Engineer: What is the target?

Analyst: It is a bacterial protein encoded in hypervariable junctions of pilus gene clusters, possibly just one domain of it. The site spans a beta sheet, nearby loops and an acidic helix.

Engineer: The binder is an antibody Fv, and these are the sequences.

Target: MKDVMIYKEYIGSVHYNTEDEIFYGKIEGINDSISYEGSSVSELKSAFEEAVEDYLELCNLNGKEPEKMYKGSFNVRITPELHKQAAQRALIAGKSLNQYVEEAIEKYSAKEQK

Starting design: VH: QVQLQESGPGLVKPSETLSLTCTVSGGSISSIFSYWGWIRQPPGKGLEWIGSISLSWETNYNPSLKSRVTISVDTSKNQFSLKMNSMTAADTAVYYCAREEQERRKKRAYRFDSKFGYWGQGTLVTVSS VL: QSALTQPPSVSGAPGQRVAISCTGSSANTGLLYGIHWYQQLPRTAPKLLIYGNGSRPSGVPDRFSGSQSGTSASLVITGLQPEDEADYFCQSYDLSNNVTVFGTGTKVTVL

Computed backbone of the complex, before any changes:
């Protein structure tokens, strides 16, 4: 399980740095590089939320549309065997590889809800 | 105060691989607040960014050089390195290492702004047979 | 085009004002990322001179100033002195490609 924080639909990563003895992370899934740190869990969470608010404010002041984290496109690395299976099964089903993968994710996500 | 010092050969033969090392003192290469970059300058010409590495985030390379460049870190020696394959005469340049910084936005939040605040003195690399 | 264009040279007499333009086409030049300026004295490493929206690092005289509007930026040197004779480079970050871009460089000559 990966430790992440969520605020206003932005995901923030959680890491620990032993040399600086601090928790840190960045807002994931956007091109801008926005990071935060804290010496406790509560400080880290507050810093993440402040970083999101600052990002939104800067975008507004500079006339930039805030980037959406979930654009429906991402890269994956899988085994050649799985790649072949997915591509072949999509073709047989008359679907694009993207459509096949989307349905697989949807089905898997529905199973995990239980 | 952070100081950077380049080291490596001053002469490289055509088609061979350049290896340069930057030694960092007065600061930690593992710090989350810093990126570490390589920039070069052919004699009498302008500056060209080669790439930057962060241990906490991602490594970025100049697309025109990406196929033959690798930047790496040795945390035990507080150093980062440049490896550039297939050197030609056009690669003759002064090579600089530098620290790329982040802007503090709030007490505990930062934005990458890609400014190079600390530079090594540079090392001339000549590519000649 | 991802280059930042600067005039190849500018000149001025001691005490005069010179300005160096830096022109790019990046959509992000005036938003979240500023244009940075570096001074390179002969046979030395570049030195950060101006960053962001005209901020000066400690030790940089206030006769150096920077401004930015749209896709263009300007470095101004007032009270030009002989030691200001150097090469000057602007620099930006191309957010779309995650690429650092330096300007073509400007040689300042003090007459």
């Amino acid at each position: 399980m990966k430790d992440v924080m969520i605020y206003k639909e932005y995901i923030g990563s959680v890491h620990y740095n032993t040399e600086d003895e601090i928790f840190y992370g960045k807002i994931e899934g956007i091109n801008d590089s926005i990071s935060y740190e804290g010496s406790s869990v509560s400080e880290l969470k507050s810093a993440f939320e402040e970083a999101v608010e600052d990002y939104l404010e800067l975008c507004n002041l500079n006339g930039k549309e805030p980037e959406k984290m979930y654009k429906g496109s991402f890269n994956v690395r899988i085994t050649p065997e799985l790649h072949k299976q997915a591509a072949q099964r999509a073709l047989i089903a008359g679907k694009s590889l993207n459509q096949y993968v989307e349905e697989a994710i949807e089905k898997y996500s529905a199973k995990e809800q239980k | 105060q952070v100081q950077l010092q380049e080291s490596g050969p001053g002469l490289v033969k055509p088609s061979e691989t350049l290896s340069l090392t930057c030694t960092v003192s007065g600061g930690s290469i593992s710090s989350i607040f810093s990126y570490w970059g390589w920039i070069r300058q052919p004699p009498g010409k302008g500056l060209e960014w080669i790439g930057s590495i962060s241990l906490s985030w991602e490594t970025n390379y100049n697309p025109s050089l990406k196929s033959r460049v690798t930047i790496s870190v040795d945390t035990s020696k507080n150093q980062f390195s440049l490896k550039m394959n297939s050197m030609t005469a056009a690669d003759t340049a002064v090579y600089y290492c530098a620290r790329e910084e982040q802007e503090r936005r709030k007490k505990r939040a930062y934005r990458f702004d890609s400014k190079f605040g600390y530079w090594g003195q540079g090392t001339l690399v000549t590519v000649s047979s | 085009q991802s280059a930042l264009t600067q005039p190849p040279s500018v000149s001025g007499a001691p005490g005069q004002r010179v300005a160096i333009s830096c022109t790019g086409s990046s959509a992000n030049t005036g938003l979240l990322y500023g244009i940075h300026w570096y001074q390179q004295l002969p046979r030395t490493a570049p030195k950060l001179l101006i960053y962001g929206n005209g901020s000066r690092p400690s030790g940089v005289p206030d006769r150096f100033s920077g401004s930015q509007s749209g896709t263009s930026a300007s470095l101004v040197i007032t009270g030009l002195q002989p030691e200001d004779e150097a090469d000057y480079f602007c620099q930006s970050y191309d957010l779309s490609n995650n690429v650092t871009v330096f300007g073509t460089g400007t040689k300042v000559t003090v007459l």

How should I read the results?

Analyst: All structures and binding effects are computed, not measured. Numbering is sequential along each chain, with H: for heavy, L: for light and no prefix for the target. Each variant is compared with the baseline, the best design so far.

Engineer: What does R to K at position H:108, in CDR-H3, do?

Analyst: It underperforms in silico. Arginine forms salt bridges with E37 and E43. Lysine keeps the backbone hydrogen bond to E37 but bridges only E43, probably because its compact amine spans two acids less easily.

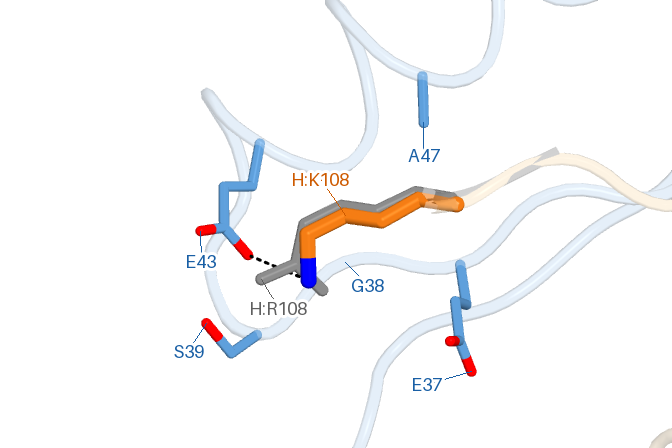
R to K at position H:108 near E37 and E43, with the old side chain gray, the new one orange and target residues blue. The close-ups each come from a single predicted structure, whose polar contacts are dashed; the discussion ignores those that don't recur across predictions.

Engineer: And S to E at position H:56, in CDR-H2?

Analyst: This mutation is predicted to strengthen binding and enters the baseline. Both residues lie against Y24, so the contacts offer no clear reason, though the longer glutamate may cover the ring better.

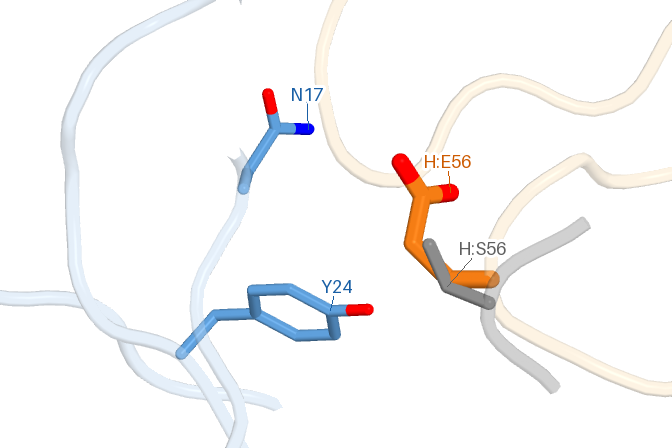
S to E at position H:56, with N17 and Y24.

Engineer: How about R to Y at position H:108?

Analyst: It scores below the baseline. Tyrosine touches both glutamates and hydrogen-bonds to E43, but a neutral hydroxyl apparently cannot replace two salt bridges.

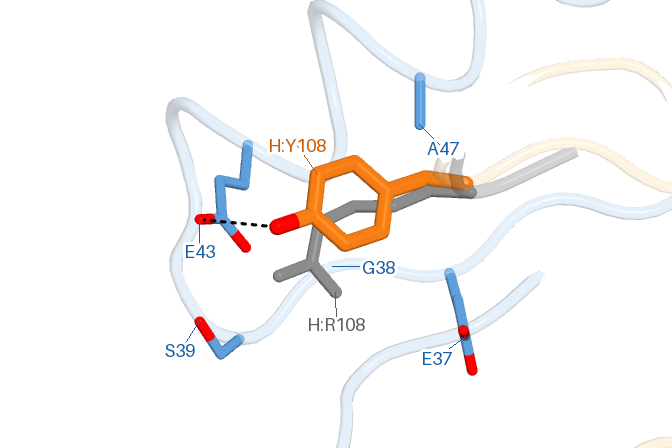
R to Y at position H:108, with E37 and E43.

Engineer: What happens with Y to K at position H:110, also in CDR-H3?

Analyst: The variant is far inferior by the score. The backbone bond to S35 survives, but tyrosine's packing on E37 goes. The binder shifts, and H:F33 leaves Y24, S35 and Y36. The ring may help hold the binder in position.

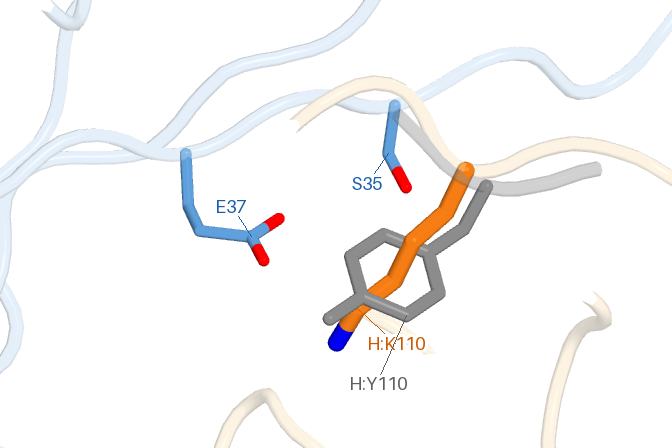
Y to K at position H:110, with S35 and E37.

Engineer: And R to Y at position H:105, in the same loop?

Analyst: That is predicted to weaken binding. Arginine rests on D54 and L58 of the helix and forms a salt bridge with D54. Tyrosine lies against I34 and D54, and the missing charge pair is the likely cost.

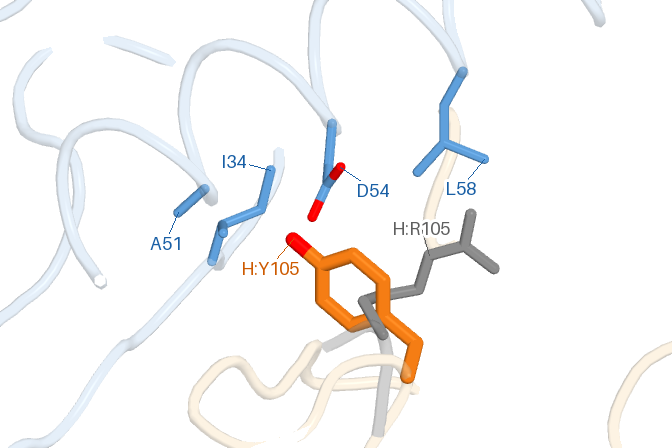
R to Y at position H:105, with I34, D54 and L58.

Engineer: What about Y to L at position H:110?

Analyst: It scores far below the baseline. Leucine contacts I34 and Y55 instead of E37 and loses the backbone bond to S35. Again the binder moves and H:F33 loses the same partners, suggesting that hydrophobicity alone cannot substitute for tyrosine.

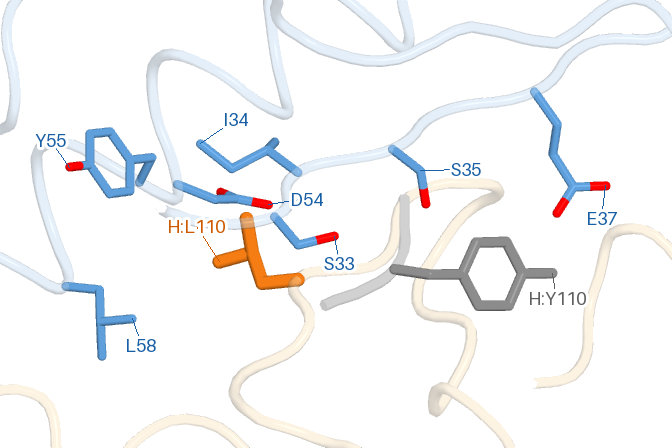
Y to L at position H:110, with I34, S35, E37 and Y55.

Engineer: How does R to W at position H:108 fare?

Analyst: It underperforms in silico. Tryptophan keeps the backbone bond and lies on E37 and A47, but forms no salt bridge. All three replacements thus lose at least one charge pair, which plausibly explains why arginine stays.

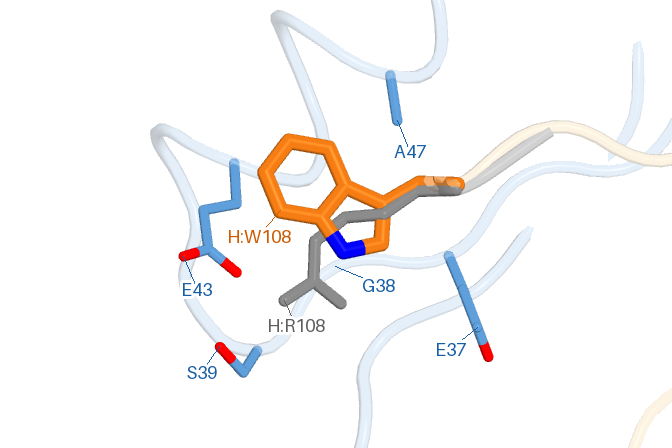
R to W at position H:108, with E37, E43 and A47.

Engineer: And L to H at position H:55, in CDR-H2?

Analyst: It is superior by the score and is carried forward. Leucine has no stable contact, whereas histidine meets the Y24 ring. H:S31 also gains a hydrogen bond to D20, while H:W57 leaves Y24, G25 and K26, so the benefit may reflect the whole rearrangement.

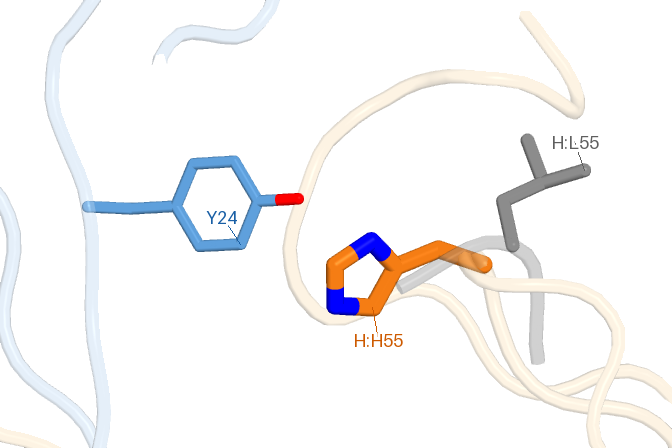
L to H at position H:55, with Y24.

Engineer: What does A to V at position H:109, in CDR-H3, do?

Analyst: Valine outperforms alanine in silico and joins the baseline. Alanine touches only A51, while valine also reaches E50. Fuller packing on the helix seems to outweigh losing the salt bridge from H:K106 to D54 and the hydrogen bond from H:Y110 to E37.

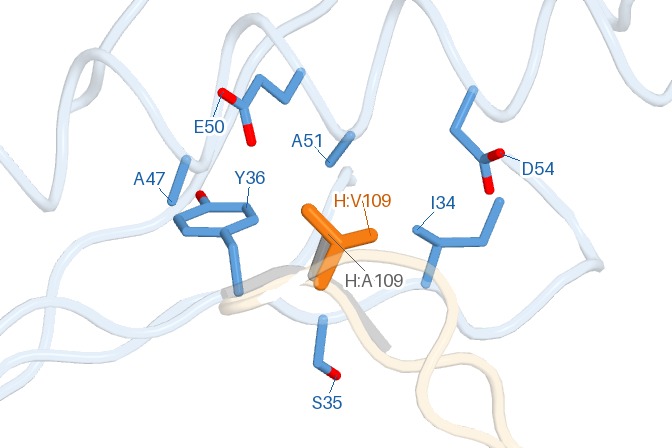
A to V at position H:109, with E50 and A51.

Engineer: And G to Q at position L:30, in CDR-L1?

Analyst: It scores level with the baseline, so glycine stays. Glycine only grazes D32 and K64, and glutamine finds no lasting partner.

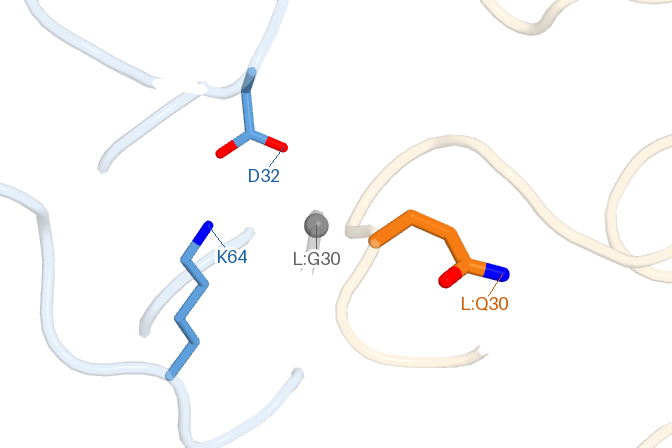
G to Q at position L:30, with D32 and K64.

Engineer: What about S to N at position L:96, in CDR-L3?

Analyst: Predicted binding is essentially unchanged, and serine is kept. Neither polar side chain engages the target consistently in this comparison.

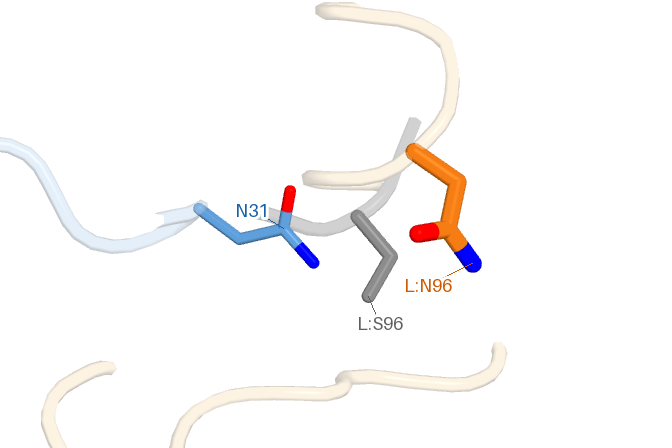
S to N at position L:96, with N31.

Engineer: And L to N at position L:31, in CDR-L1?

Analyst: The two are comparable by the score, and leucine remains. It has a backbone hydrogen bond to D32 and packs against D32, L58, C59 and K64, all of which asparagine gives up. L:L32 picks up K64, but the contacts do not explain the tie.

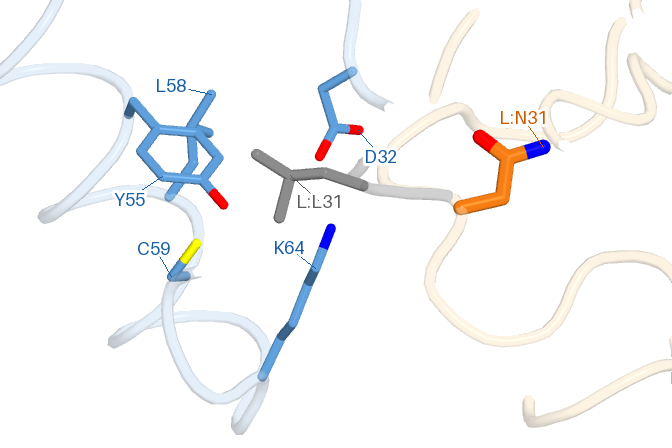
L to N at position L:31, with D32, L58, C59 and K64.

Engineer: How does I to N at position H:32, in CDR-H1, compare?

Analyst: It is predicted to weaken binding. Isoleucine nestles among N17, I22, Y24 and E37. Asparagine keeps the backbone bond to D20 and adds a hydrogen bond to N17, but loses I22 and E37. This patch seems to prefer nonpolar bulk.

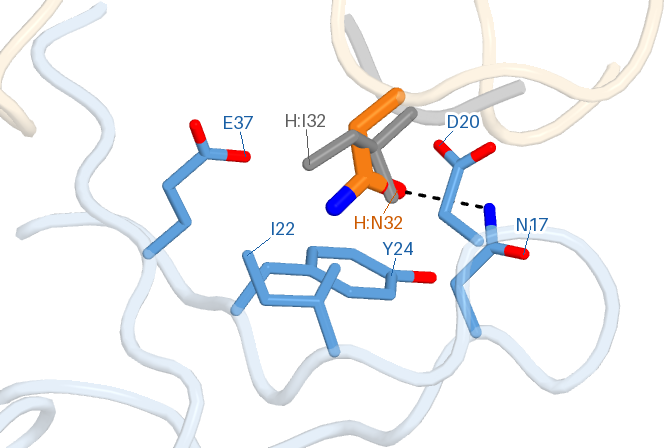
I to N at position H:32, with N17, I22, Y24 and E37.

Engineer: What about F to R at position H:112, in CDR-H3, together with L to S at position L:95, in CDR-L3?

Analyst: The pair scores above the baseline, and both are adopted. Arginine keeps phenylalanine's backbone bond to S33, while serine retains leucine's contact with D32 and adds a hydrogen bond to it. Elsewhere, H:E58 gains a salt bridge with K26. Polar groups may suit this loop, but neither mutation can be credited alone.

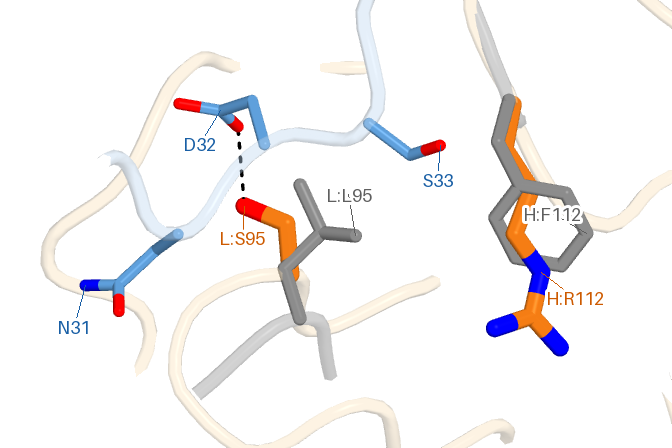
F to R at position H:112 and L to S at position L:95, with N31, D32 and S33.

Engineer: And S to H at position L:95?

Analyst: It performs about equally in silico, so serine stays. Histidine trades the hydrogen bond to D32 for added packing on N31, suggesting that this bond is not essential.

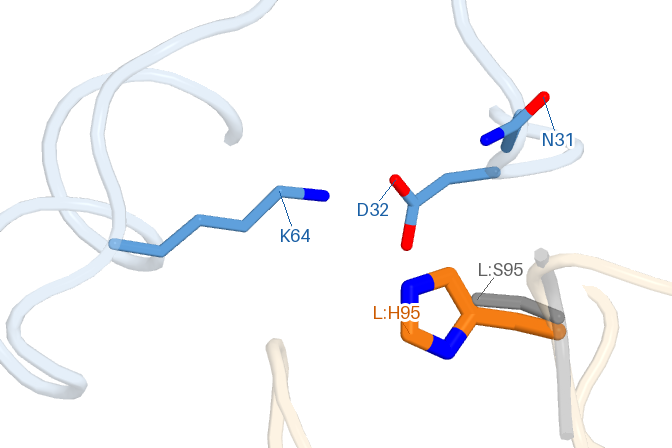
S to H at position L:95, with N31 and D32.

Engineer: What does F to H at position H:33, in CDR-H1, do?

Analyst: The variant scores on a par with the baseline, which keeps phenylalanine. Both rings cover S35, Y36 and E37. Histidine hydrogen-bonds to S35 and E37 but leaves Y24, and H:R108 loses its salt bridge to E37. These changes may cancel.

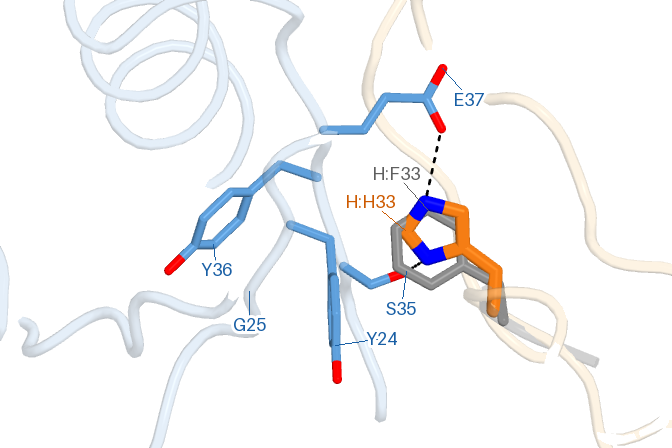
F to H at position H:33, with Y24, S35, Y36 and E37.

Engineer: Which design is best overall?

Analyst: It is the one carrying H:H55, H:E56, H:V109, H:R112 and L:S95. It scores far above the start, and its interface is predicted with confidence.

Final design: VH: QVQLQESGPGLVKPSETLSLTCTVSGGSISSIFSYWGWIRQPPGKGLEWIGSISHEWETNYNPSLKSRVTISVDTSKNQFSLKMNSMTAADTAVYYCAREEQERRKKRVYRRDSKFGYWGQGTLVTVSS VL: QSALTQPPSVSGAPGQRVAISCTGSSANTGLLYGIHWYQQLPRTAPKLLIYGNGSRPSGVPDRFSGSQSGTSASLVITGLQPEDEADYFCQSYDSSNNVTVFGTGTKVTVL

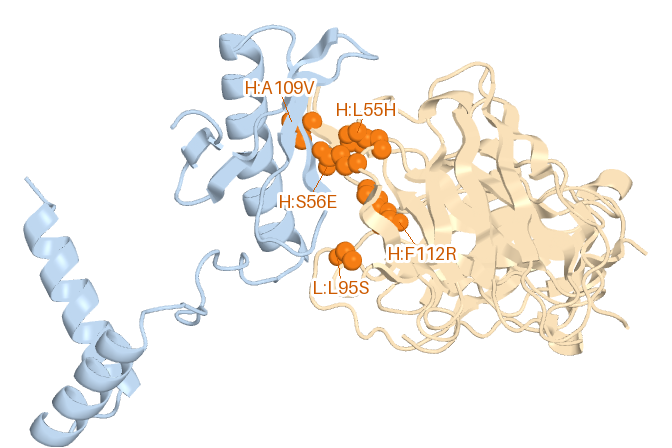
The final complex, with the target pale blue, the binder pale orange and side chains that differ from the start as orange spheres.

Engineer: So what does this target want from a binder?

Analyst: The predictions favor a CDR-H3 that pairs with the target strand, through backbone bonds from H:108, H:110 and H:112 to E37, S35 and S33. They favor arginine at H:108 for E37 and E43, arginine at H:105 for D54, tyrosine at H:110, and valine over alanine at H:109 against the helix.

Around Y24, they favor nonpolar isoleucine at H:32, histidine at H:55 and glutamate at H:56, with either phenylalanine or histidine at H:33. Arginine at H:112 and serine at L:95 are supported as a pair, and the light-chain positions tried are otherwise tolerant.

The changes to avoid are aromatics at H:105 or H:108, lysine at H:108, asparagine at H:32 and, above all, lysine or leucine at H:110, which shift the modelled binder on the target.